Client: The target is the transcriptional regulator MraZ from Algimonas: MFLSTSTNTIDAKGRTSVPSAFRDTVGDDAAIFVWPSMRGEFLEGGGKALMESIQCEIFDRVSDGSLSPEQAEAQQVMLLGEARRLGYDKTGRFVLPEAFRDHAALTDAATFVGLGNRFQIWNPAAHENRKAEMRERVKNTPLVMGIVRPS

The starting minibinder is: SAALAAFLILMRGFFQLVLNAPDENDFEDEEEYEEQVKKNDEIRAKFAKEFKELAEEIEEEEEEAAQ

Computed backbone of the complex, before any changes:
Amino acid sequence: MFLSTSTNTIDAKGRTSVPSAFRDTVGDDAAIFVWPSMRGEFLEGGGKALMESIQCEIFDRVSDGSLSPEQAEAQQVMLLGEARRLGYDKTGRFVLPEAFRDHAALTDAATFVGLGNRFQIWNPAAHENRKAEMRERVKNTPLVMGIVRPS
Amino acid sequence: SAALAAFLILMRGFFQLVLNAPDENDFEDEEEYEEQVKKNDEIRAKFAKEFKELAEEIEEEEEEAAQ
């Protein structure tokens, strides 16, 4: 599972590092798959298993008629058409493409956010703002399963 | 239908292009790596065009069948 949040620097050539905890999850593939999010100015990513599960879901839904071929084509082009396989070295270093850095407004650092079967890559300041916004939503919405907010 | 079957085959092929995209660490020569990225991108663009054409063909077939 991709867990925890960490911030790594980006050098002048666009190199940054995959957090060591994420590398443990990826394993021997030594590569991540990243694409610009359609939901905001951040990047989405995961390992090969995530990519396989996405393809299986799209395939199954086209096959059973719950997703039209036009909708599937749009998802393939917008999501997987923009996706890049980014290999990293034994210390986790890889080059983050300029188009991705532009999409997420990344300059000298990137925040990696683990979300279980996937992760996100954020501008650090934007992630802090997003966290503050989400905290406000939780404060105004009852939590399921008895999670208690600080009062 | 034959168009739907072709569409599903292209979906799997496109997915394989993404999974097996060139990895900089597999190449010692940056020029060779960049050439393989360019080839991969060109093939992905061709698949995107074929997706669109097949999706339109399937929609036309479904509209005709519904008449």

Consultant: All structures and binding effects discussed here come from computation, not measurement.

Client: What does Leu8Arg do in the binder's first helix?

Consultant: It is predicted to impair binding, so the starting sequence remains the working design. Neither version has a reliably modelled position on the target, so contacts cannot say why.

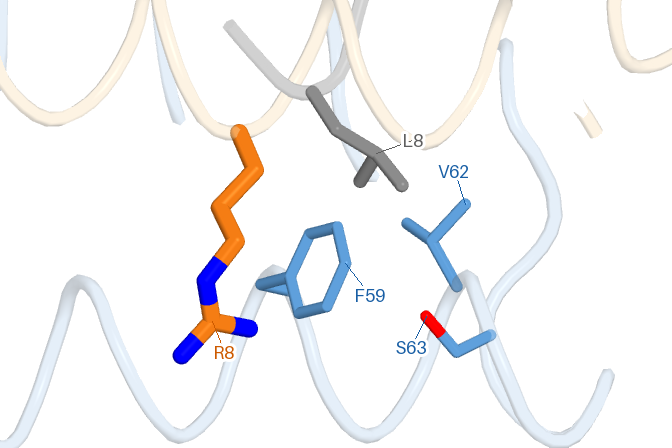
Leu8Arg near target Phe59, Val62 and Ser63, with the old side chain gray, the new one orange and target residues blue. The close-ups each come from a single predicted structure, whose polar contacts are dashed; some don't hold up in repeat predictions, and the text doesn't count them.

Client: And Phe51Leu, in the second helix?

Consultant: Predicted binding is stronger, and this becomes the working design. The binder now has a credible placement, with Leu51 grazing target Glu73 and Gln76. So light a contact explains little, though the smaller side chain may let the helices settle.

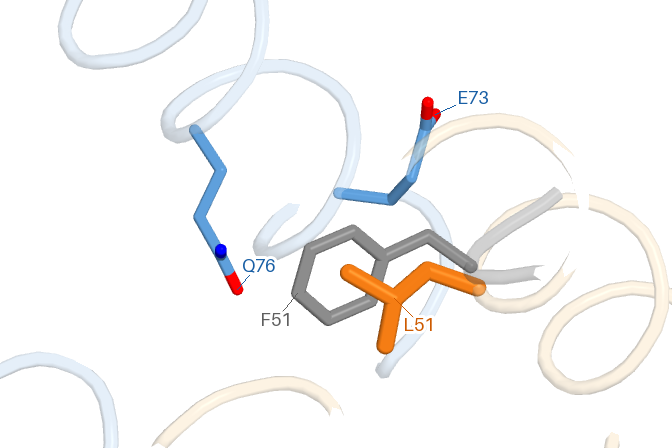
Phe51Leu beside target Glu73 and Gln76.

Client: What about Ala21Gly with Asp23Ser, in the loop between the helices?

Consultant: The pair is predicted to boost binding, and both carry forward. Ala21 only brushes target Arg85, whereas Gly21 hydrogen-bonds to it through the backbone. Ser23 trades a salt bridge with Arg85 for hydrogen bonds to that residue and the target's Gly87 backbone. Binder Asp26 takes over the bridge, while Glu24 and Asn25 reach target Val95 and Gly87. Glycine's flexibility may help the loop fit this strand.

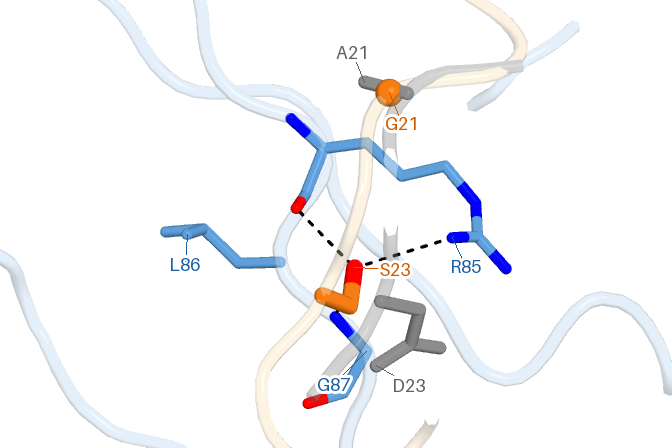
Asp23Ser and Ala21Gly with target Arg85, Leu86 and Gly87.

Client: How do Phe7Tyr and Phe14Asp fare together?

Consultant: They score far below the working design and are dropped. Phe7 lies against target Val62, Pro69, Ala72 and Glu73, and Phe14 against Gln76 and Leu80; the candidate has no dependable placement. Burying a hydroxyl or a charge on these largely nonpolar surfaces is probably costly, but either could be responsible.

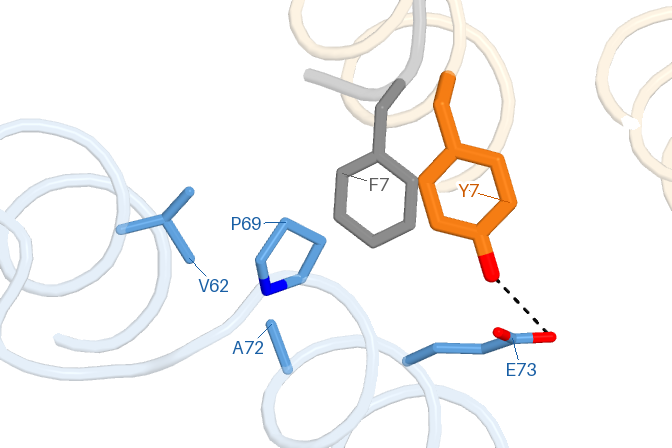
Phe7Tyr among target Val62, Pro69, Ala72 and Glu73.

Client: Arg12Trp with Glu24Tyr?

Consultant: Predicted binding is about unchanged, so the working design stays. Trp12 rests on target Phe59 and Tyr24 on target Val95, just as their predecessors do, while binder Asn25 loses target Gly87. The large rings find no new partners.

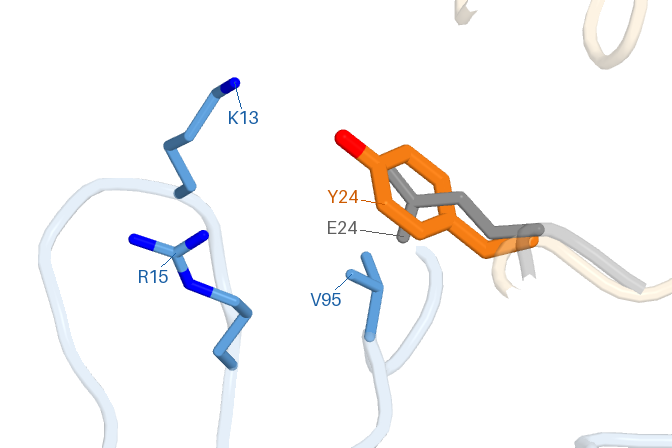
Glu24Tyr with target Lys13, Arg15 and Val95.

Client: What happens with Leu51Val?

Consultant: It is predicted to diminish binding, so leucine stays. Val51 sits more firmly on target Glu73 but leaves Gln76. Binder Met11 gains target Ala72, and binder Ala55 loses target Glu70. That exchange gives no clear explanation, although valine generally suits a helix less well than leucine.

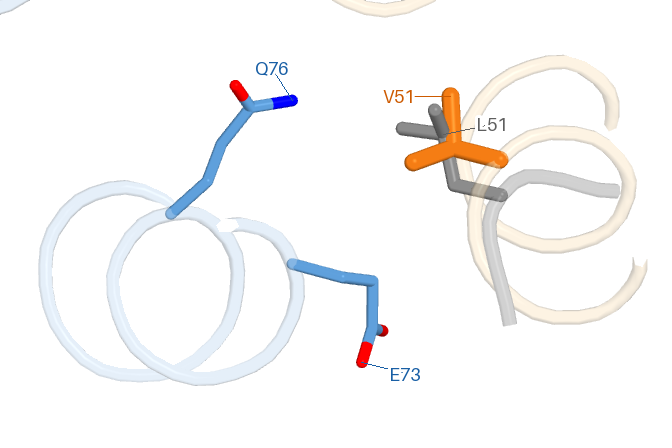
Leu51Val beside target Glu73 and Gln76.

Client: And Gly21Asn plus Val37Ala?

Consultant: Predicted binding is far weaker, and neither is kept. With the binder's placement now uncertain, Gly21's bond to target Arg85 and Val37's faint contact with target Arg84 have no reliable replacements. The loop may need glycine, or the second helix may miss valine's bulk.

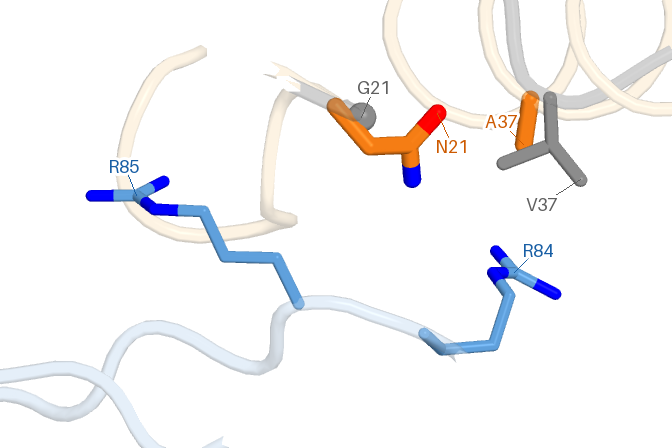
Gly21Asn and Val37Ala near target Arg84 and Arg85.

Client: What of Leu8Val with Leu19Pro?

Consultant: This candidate scores far below the working design and is set aside. Leu8 covers target Phe59 and Val62, and Leu19 meets Phe33 and Met51, but the candidate cannot be placed with confidence. Valine has less reach and proline disrupts helical hydrogen bonding, so both may hurt.

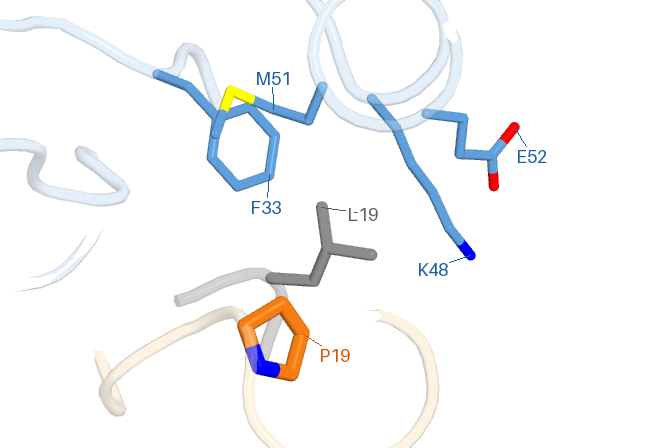
Leu19Pro with target Phe33, Lys48, Met51 and Glu52.

Client: How about Phe15Leu and Glu59Tyr?

Consultant: Together they are predicted to improve binding, and they join the working design. Leu15 keeps the ring's contacts with target Met51, Gln55 and Leu80, without Glu52 in this model. Tyr59 has no lasting partner, but it removes a negative charge near target Glu70, which binder Ala55 also stops touching. Less repulsion or a better fit could explain the gain.

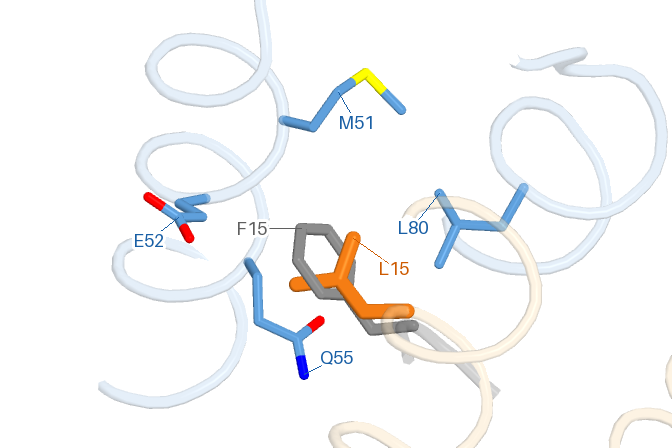
Phe15Leu among target Met51, Glu52, Gln55 and Leu80.

Client: Leu19Ile with Asp41Asn?

Consultant: They are predicted to impair binding and are not adopted. Ile19 holds target Lys48 and Met51 but misses Phe33, while neutral Asn41 gives up the salt bridge to target Arg84. Binder Val18 also loses target Leu80. Shape and charge may both matter.

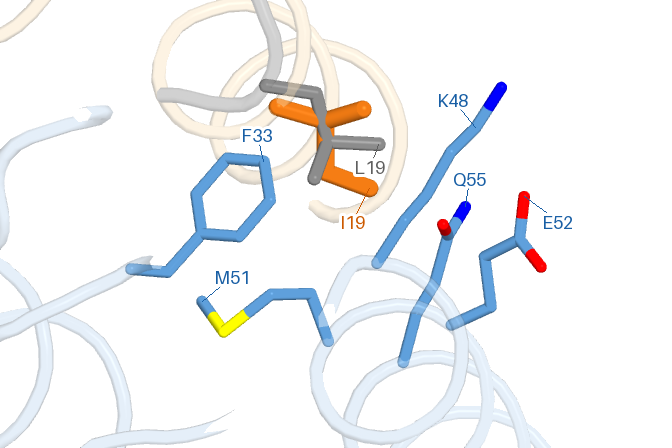
Leu19Ile with target Phe33, Lys48, Met51, Glu52 and Gln55.

Client: What do Met11Thr and Leu15Asn do?

Consultant: They score about level with the working design, which is retained. Thr11 gives up methionine's contacts with target Gln55, Ile58 and Phe59 but adds a hydrogen bond to Gln76. Asn15 loses target Leu80, keeps Gln55 and bonds to the Met51 backbone. Binder Arg12 also reaches Gln55. The new polar contacts may offset the lost packing.

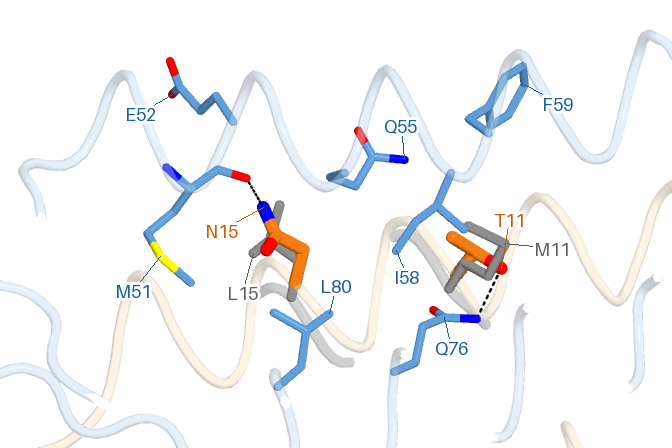
Met11Thr and Leu15Asn with target Met51, Glu52, Gln55, Ile58, Phe59, Gln76 and Leu80.

Client: And Leu4Met with Asp26Glu?

Consultant: Predicted binding is stronger, so both enter the working design. Met4 settles against target Val62, which leucine only skims, and Glu26 preserves the salt bridge to target Arg85. Binder Ser23 and Asn25 lose hydrogen bonds to the target backbone at Arg85 and Gly87, respectively. The longer side chains may simply reach their partners more comfortably.

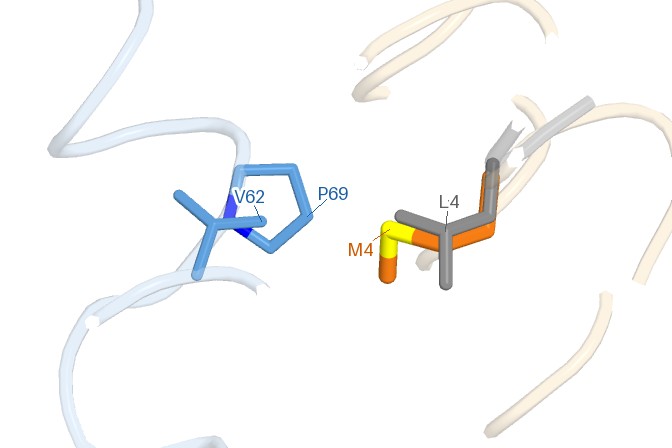
Leu4Met near target Val62 and Pro69.

Client: Arg44Ala together with Leu51Lys?

Consultant: The pair is predicted to diminish binding and is discarded. Alanine ends Arg44's like-charge approach to target Arg84, but also its hydrogen bonds to the target backbone at Leu80 and Ala83. Lys51 keeps target Glu73 and bonds to Gln76. Binder Met11 and Phe14 gain contacts, yet binder Phe7 and Leu8 both leave target Val62. The losses apparently outweigh the gains.

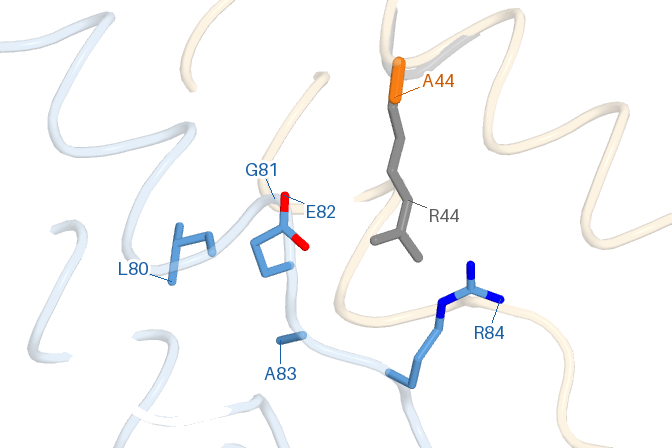
Arg44Ala beside target Leu80, Gly81, Glu82, Ala83 and Arg84.

Client: What if Leu8Arg comes with Val37Leu?

Consultant: That scores below the working design, so neither stays. Leu37 reaches target Arg84, where valine now has no stable contact. Arg8 keeps target Phe59 but loses Val62, and binder Phe7 slips off target Pro69, Ala72 and Glu73. A charge in this nonpolar patch may unsettle the first helix.

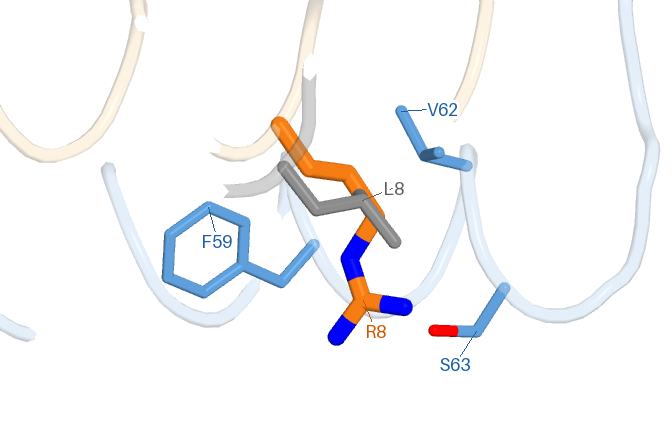
Leu8Arg with target Phe59, Val62 and Ser63.

Client: And Val37Leu with Glu62Arg?

Consultant: Predicted binding is weaker, and the working design stands. Leu37 again meets target Arg84. Unlike the unengaged glutamate, binder Arg62 bonds to the target backbone at Val62 and Ser63 and touches Gly65. However, binder Met4 loses target Val62, and binder Phe7 loses target Pro69 and Ala72. New contacts at the edge seem to cost central packing.

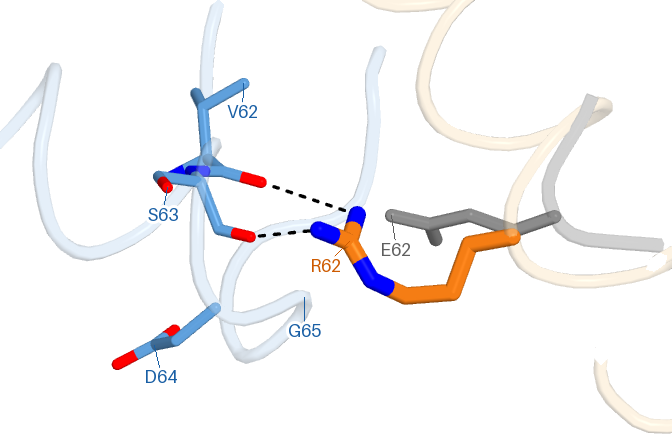
Glu62Arg near target Val62, Ser63, Asp64 and Gly65, with the old binder laid onto the new pose.

Client: How does Phe14Leu with Glu24Ser compare?

Consultant: It is predicted to impair binding and is left out. Leu14 retains target Gln76 but loses Leu80, and Ser24 hardly reaches target Val95, against which glutamate rests. Both smaller side chains cover less surface, a plausible cause.

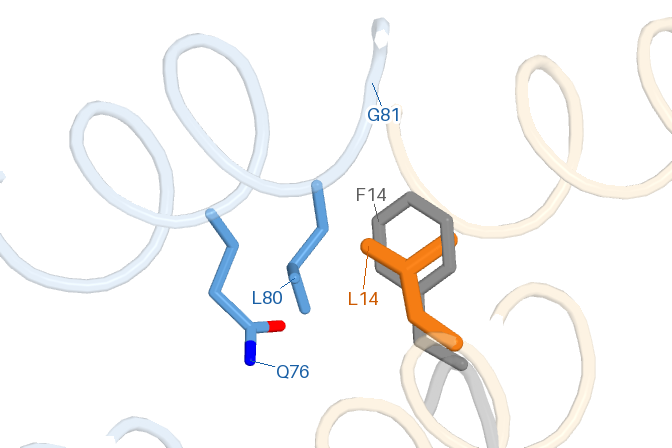
Phe14Leu with target Gln76, Leu80 and Gly81.

Client: Leu19Tyr and Glu26Ala?

Consultant: Predicted binding is far weaker, so neither carries forward. Tyr19 abandons target Phe33, Lys48 and Met51 to bond with Glu52. Ala26 forfeits the bridge to target Arg85 and merely grazes Val95. Binder Arg12, Phe14 and Leu15 each lose a contact too, suggesting a wider disturbance.

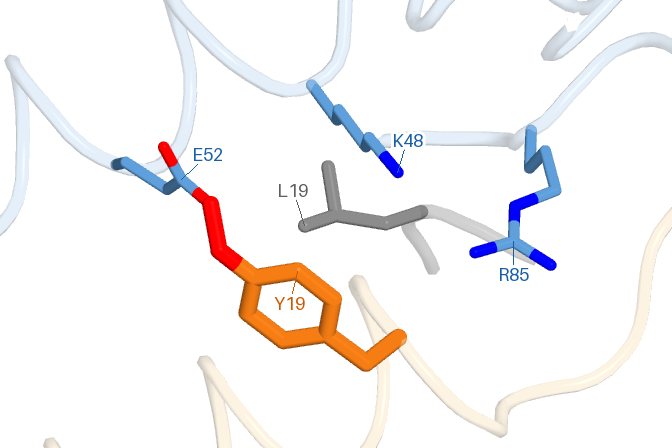
Leu19Tyr near target Lys48, Glu52 and Arg85, with the old binder laid onto the new pose.

Client: What about Leu8Arg with Ile58Val?

Consultant: This candidate scores below the working design and is not kept. Val58 touches target Pro69 as isoleucine does. Arg8 again holds target Phe59 without Val62, and binder Leu15 loses target Leu80. Arginine is the likelier cause, since it also lowers the prediction on its own.

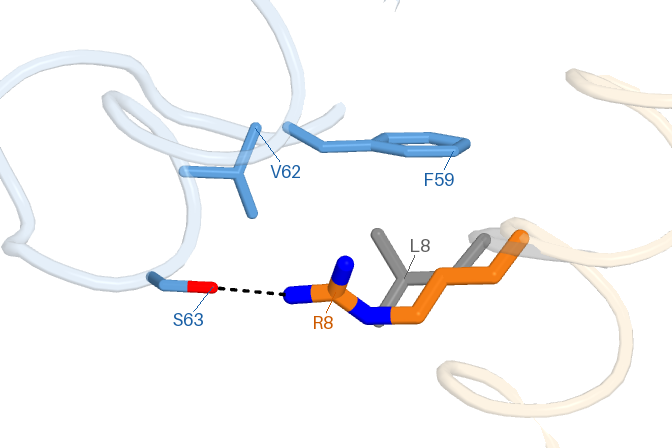
Leu8Arg beside target Phe59, Val62 and Ser63.

Client: Which design comes out best overall?

Consultant: The one carrying Leu4Met, Phe15Leu, Ala21Gly, Asp23Ser, Asp26Glu, Phe51Leu and Glu59Tyr. Its predicted binding is far stronger than the start's, and its interface is confidently modelled.

Its sequence is: SAAMAAFLILMRGFLQLVLNGPSENEFEDEEEYEEQVKKNDEIRAKFAKELKELAEEIYEEEEEAAQ

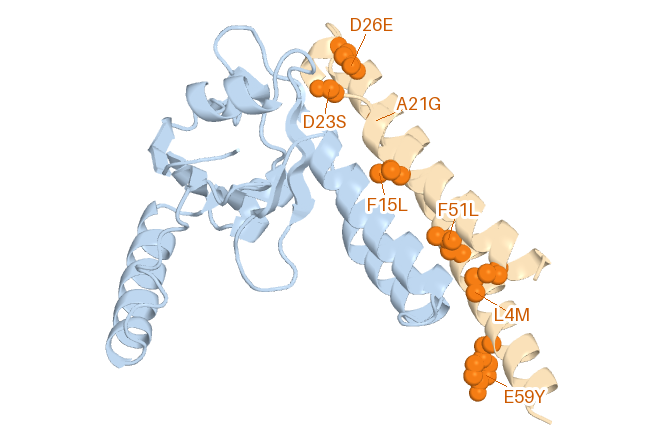
The final complex, with the target pale blue, the binder pale orange and side chains that differ from the start as orange spheres.

Client: So what does this target want from a binder?

Consultant: The predictions favor a nonpolar face on the first helix. Binder Met4, Phe7 and Leu8 gather around target Val62, Phe14 covers target Leu80, and Leu19 reaches target Phe33. Binder positions 11 and 15 are more forgiving, accepting a small polar pair that forms hydrogen bonds.

In the loop, they favor Gly21 and Ser23 for hydrogen bonding to the target strand, and an acid at 26 facing target Arg85. The second helix contributes Asp41 against target Arg84, Arg44 against the target backbone, and leucine at 51 rather than phenylalanine or valine. A neutral residue at binder position 59 may help near target Glu70.

They argue against charge at binder positions 8 and 14, replacing Leu19, removing either salt bridge, and gaining peripheral contacts at the expense of Phe7's packing. Most substitutions come in pairs, so apart from Leu8Arg and the leucine preference at 51, these individual assignments remain inferences.